Engineer: This site poses a problem of mixed chemistry: a helical surface where leucines and alanines lie among arginines and glutamates. A binder has to cover the nonpolar parts while accommodating the charges. Our target is the DUF222 domain-containing protein from Streptomyces agglomeratus, possibly just one domain of it.

Target sequence: MLEPVGRVDAERLTEQLRAAIGEARRAAVVLAQRVRDAHRARVWVALGYGGWGEYAQGELGISRAQAYRLIDIAESAEGLSRAIGGAGVLAGVSPAGDTGAAGLVDLGLSQRALSEVHGRLDELTTLVTERLTAATQAGQVGWSAVRAIVGQAVDELRRELLPAADDTAADESGGALERALILPRTN

Starting design, a three-helix minibinder of 69 residues: SNSDETERKIKSLKIRMLKALKRMFAGEDVEEAKRDFIDALNEMREVVKQFPVPGEVKKEIIELYNIFN

Analyst: Every structure and binding outcome here is computed, and none is measured. Each variant is compared with the incumbent, the best design so far.

Engineer: Tell me if F25→E compromises binding.

Analyst: It doesn't; it strengthens predicted binding. In binder helix 1, phenylalanine lies against target V30, L31 and R34, while glutamate keeps only R34. Binder E63 also loses touch with target S110. An acid beside arginine plausibly outweighs the lost packing. This variant becomes the incumbent.

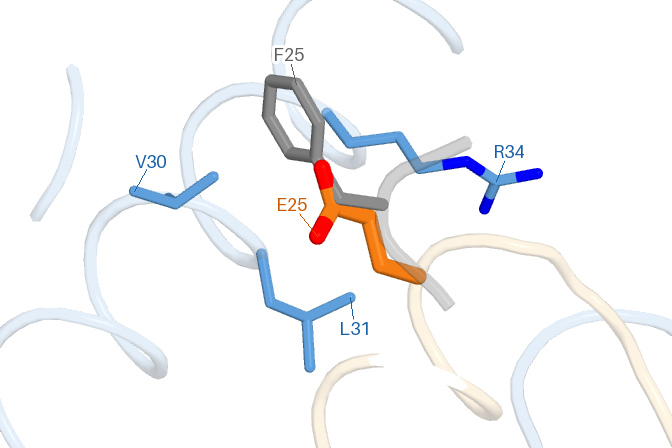
F25→E near target V30, L31 and R34, with the old side chain gray, the new one orange and target residues blue. Throughout, dashed lines are the polar contacts of just the one model drawn; the description keeps to bonds found in a majority of the models.

Engineer: What verdict would you give E7→K/K14→G/E25→Y?

Analyst: Very unfavourable; predicted binding falls sharply. The binder has no reliable placement, so new contacts can't be read. These helix 1 mutations remove E7's salt bridge to target R12, K14's to target E23, and the acid beside target R34. Glycine may also weaken the helix, but no single mutation can be blamed.

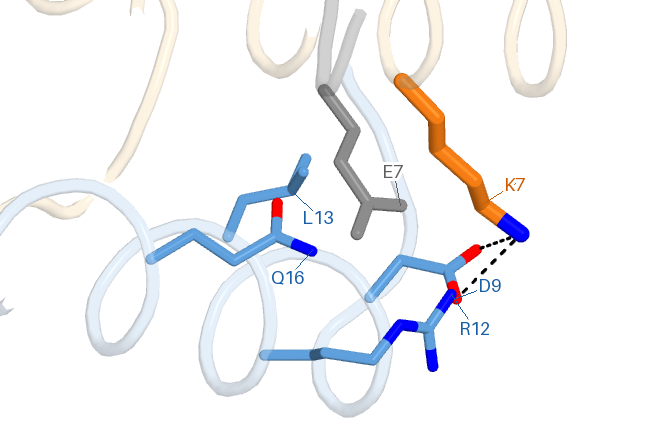
E7→K with target D9, R12, L13 and Q16.

Engineer: Would E7→S alone make the binder worse or better?

Analyst: Neither, in the prediction. Serine trades the bridge to target R12 and packing against Q16 for a hydrogen bond to Q16, and binder K34 gains one to target Q66. That bridge seems dispensable, though the incumbent keeps E7.

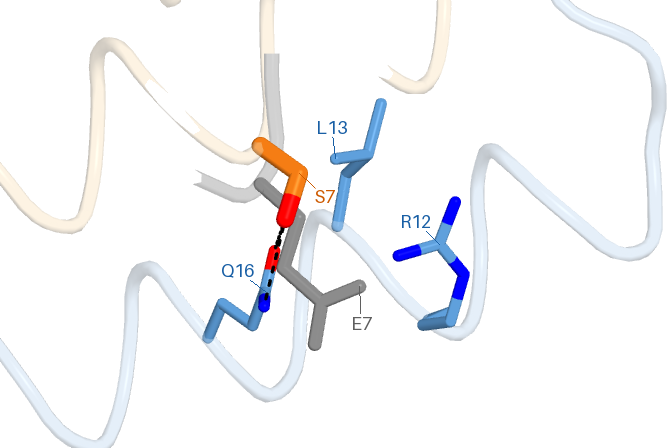
E7→S with target R12, L13 and Q16.

Engineer: Does T6→I reduce the binder's hold?

Analyst: No, the modelled hold is essentially unaffected. Either residue rests on target L13 from helix 1. Binder E7 now reaches L13 too, and binder F68 meets target I62, but the greasier side chain earns no place in the incumbent.

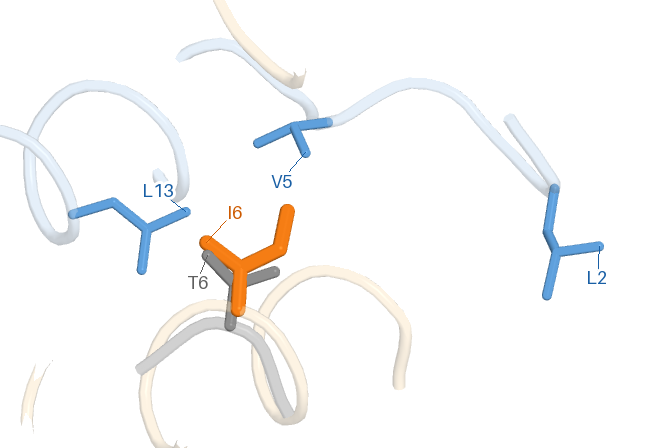
T6→I with target L2, V5 and L13.

Engineer: Tell me whether L18→F harms binding.

Analyst: No, predicted binding is intact. Leucine in helix 1 leans on target E23, and the larger ring adds A27. There seems to be room for bulk but little reward, so L18 stays.

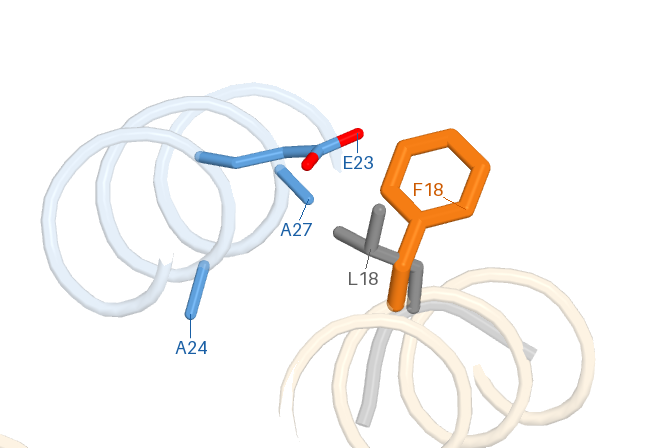
L18→F with target E23, A24 and A27.

Engineer: What is your verdict on F51→T?

Analyst: Unfavourable; predicted binding goes down. From the loop between binder helices 2 and 3, phenylalanine covers target V5, A10, L13 and L17. Threonine keeps only L13. Binder V53 and V57 leave L17, and binder E56 loses its bridge to R18, although new contacts form with target V5 and T14. A small polar residue probably suits this nonpolar patch poorly. F51 stays.

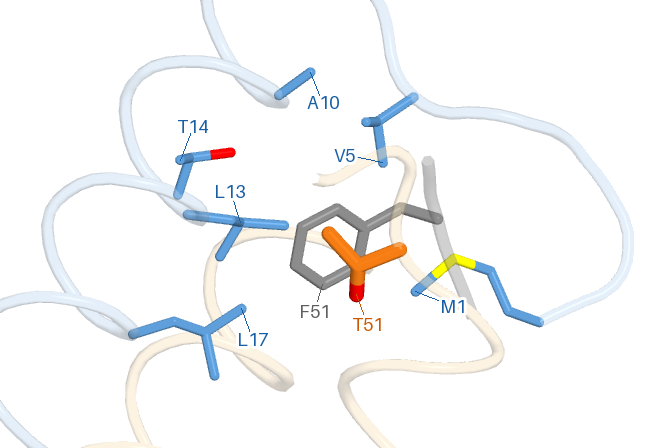
F51→T with target M1, V5, A10, L13, T14 and L17.

Engineer: Would E5→S make it worse or better?

Analyst: Neither, as computed. Neither residue at this helix 1 position makes lasting contact with the target, which may be why the charge matters little. The incumbent stands.

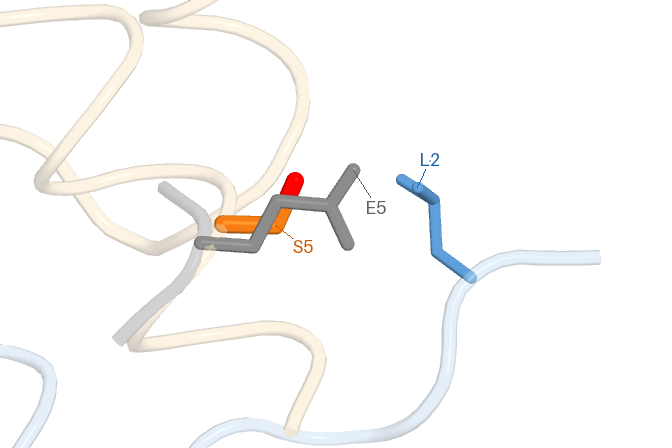
E5→S with target L2.

Engineer: Does the binder's I62→R loosen its grip?

Analyst: No, the predicted grip is about the same. This helix 3 position doesn't consistently engage the target with either side chain. Binder F68 picks up the target's own I62, without evident benefit, and the mutation is dropped.

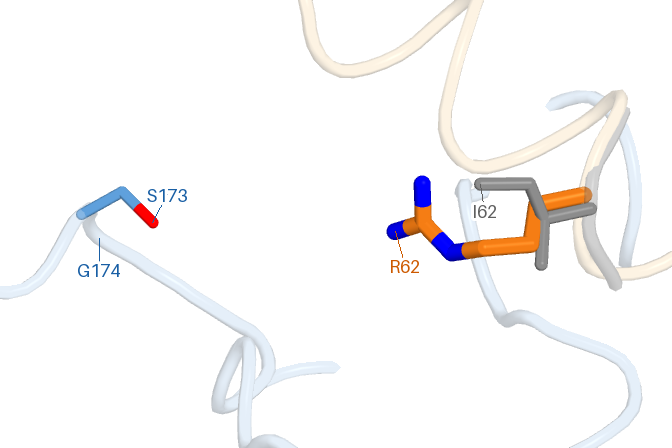
Binder I62→R with target S173 and G174.

Engineer: Tell me if E7→A/D39→S/K59→E compromises binding.

Analyst: No, modelled binding holds. Alanine gives up the salt bridge and only grazes target R12, L13 and Q16. Binder positions 39 and 59, in helices 2 and 3, have no stable target partner before or after. Again E7 looks optional, and the incumbent is unchanged.

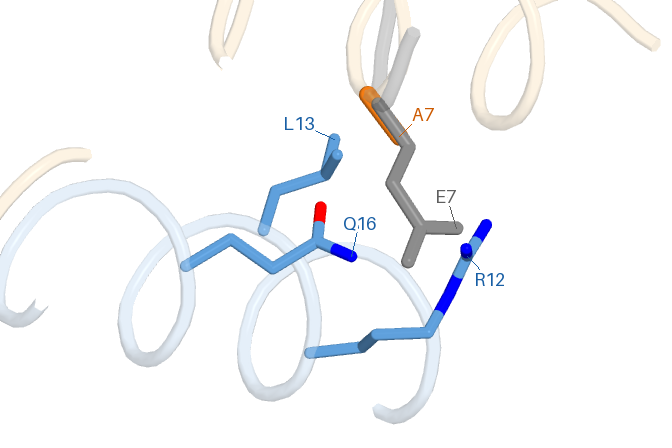
E7→A with target R12, L13 and Q16.

Engineer: How do you judge E60→Q/E63→D/N66→D?

Analyst: Favourable; predicted binding goes up. All lie in binder helix 3. E60 touches target I21 and bridges to R25, whereas glutamine simply lies against R25. D63 retains E63's hydrogen bond to the target Q111 backbone and adds packing on S110 and Q111. N66 only brushes target R69, while D66 makes a backbone hydrogen bond with target Q66.

Elsewhere, binder I67 exchanges target L70 for A28, F68 meets target I62, N69 forms a backbone hydrogen bond with target R69, and L21 leaves target A24. The binder's tail may be seated better, but no mutation can be credited alone. All three join E25 in the new incumbent.

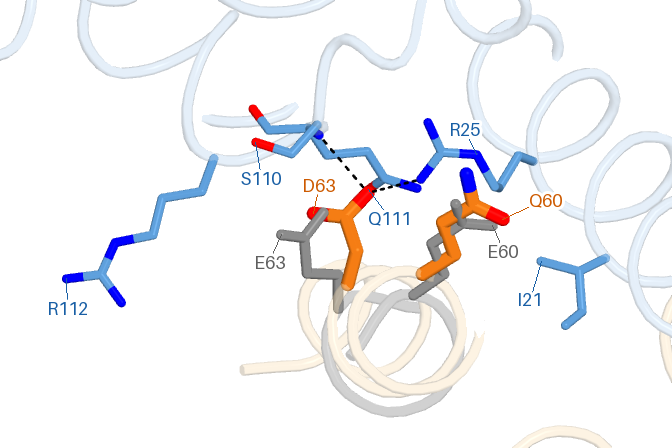
E63→D and E60→Q with target I21, R25, S110, Q111 and R112.

Engineer: Would V57→I make that design worse or better?

Analyst: Neither, by prediction. Both helix 3 side chains sit against target L17 and R18. Binder M44 and L64 gain target I21, while F51 loses A10. Valine apparently fills the space well enough, and it stays.

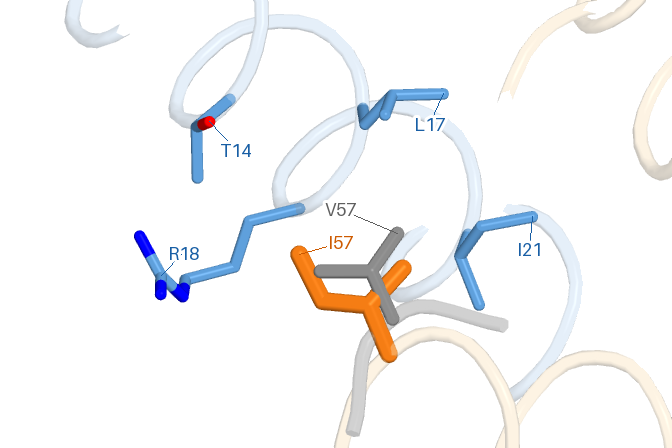
V57→I with target T14, L17, R18 and I21.

Engineer: Does S3→A/V30→P/F51→L weaken the hold?

Analyst: No, the expected hold barely changes. Alanine in helix 1 still touches target D9 but loses the hydrogen bonds to D9 and R12. Proline in helix 2 keeps valine's contacts with target E59, L60 and G61. Leucine retains only L13, and binder V53 and V57 leave L17. That resembles threonine's pattern, so those lost contacts don't explain the different outcomes. Leucine's greater hydrophobicity might, though the accompanying mutations cloud the comparison. Nothing is carried forward.

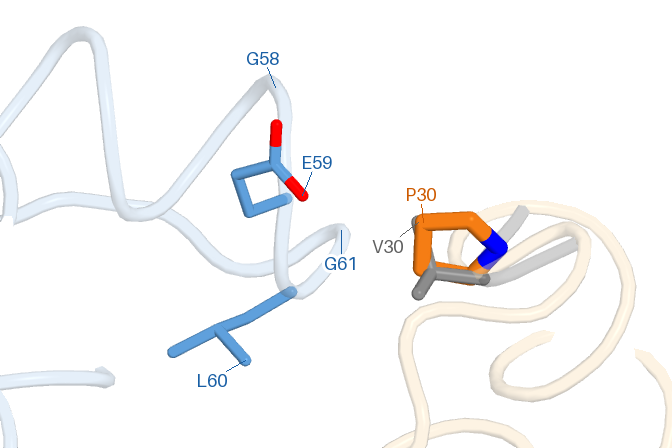
V30→P with target G58, E59, L60 and G61.

Engineer: Tell me if K14→Y compromises binding.

Analyst: Yes, predicted binding is severely compromised. Tyrosine preserves lysine's packing on target A20 and E23 but cannot form the salt bridge to E23. That suggests the charge matters, although the ring's bulk could also hurt. The earlier variant containing K14→G fits this reading. K14 stays.

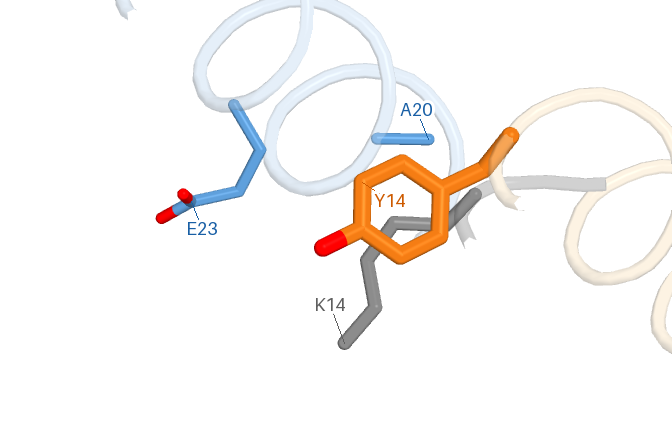
K14→Y with target A20 and E23.

Engineer: What verdict does I67→L get?

Analyst: Neutral; computed binding is flat. At the end of helix 3, leucine keeps the contact with target A28 and the backbone hydrogen bond with Q66, and adds L70. Either aliphatic shape seems to serve, so I67 remains.

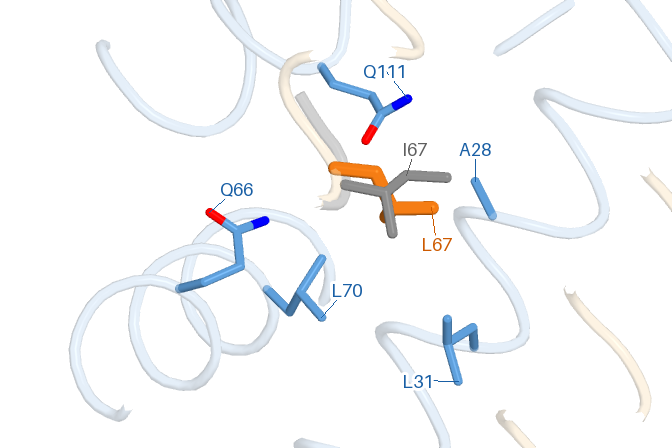
I67→L with target A28, L31, Q66, L70 and Q111.

Engineer: Would S3→A/E7→S/F51→L be worse or better?

Analyst: Neither, in the model. A3 keeps only packing on target D9, S7 hydrogen-bonds to Q16 instead of bridging to R12, and L51 touches only L13. Binder D4 also loses its R12 bridge, and L18 and P54 lose contacts, while E25, Q50 and P52 gain target L31, L2 and A10 respectively. The pairing with R12 appears expendable. The incumbent stands.

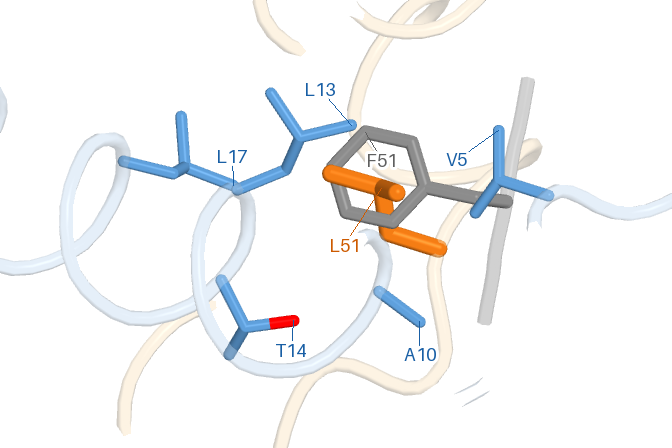
F51→L with target V5, A10, L13, T14 and L17.

Engineer: Which design is best overall?

Analyst: The one carrying F25→E/E60→Q/E63→D/N66→D. It is predicted to bind better than the start, with a confidently modelled interface in which E25 forms a salt bridge to target R34.

Final design: SNSDETERKIKSLKIRMLKALKRMEAGEDVEEAKRDFIDALNEMREVVKQFPVPGEVKKQIIDLYDIFN

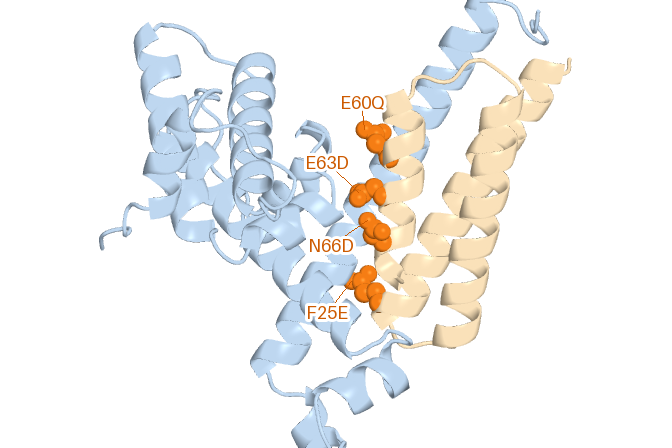
The whole final complex, with the target pale blue, the binder pale orange and side chains that differ from the start as orange spheres.

Engineer: So what does this target want from a binder?

Analyst: The predictions favor lysine at binder position 14 facing target E23, glutamate at 25 facing R34, and a sizeable hydrophobe at 51 over the L13 patch. They favor Q60, D63 and D66 as a set along helix 3. Binder I10, M44, V48, V53 and V57 supply nonpolar cover for target L17, though only V57 is varied here. Positions 5, 7 and 62 look permissive, and extra hydrophobic bulk at 6, 18 or 57 brings no clear predicted gain. Above all, avoid giving up the lysine at 14 or putting a small polar residue at 51.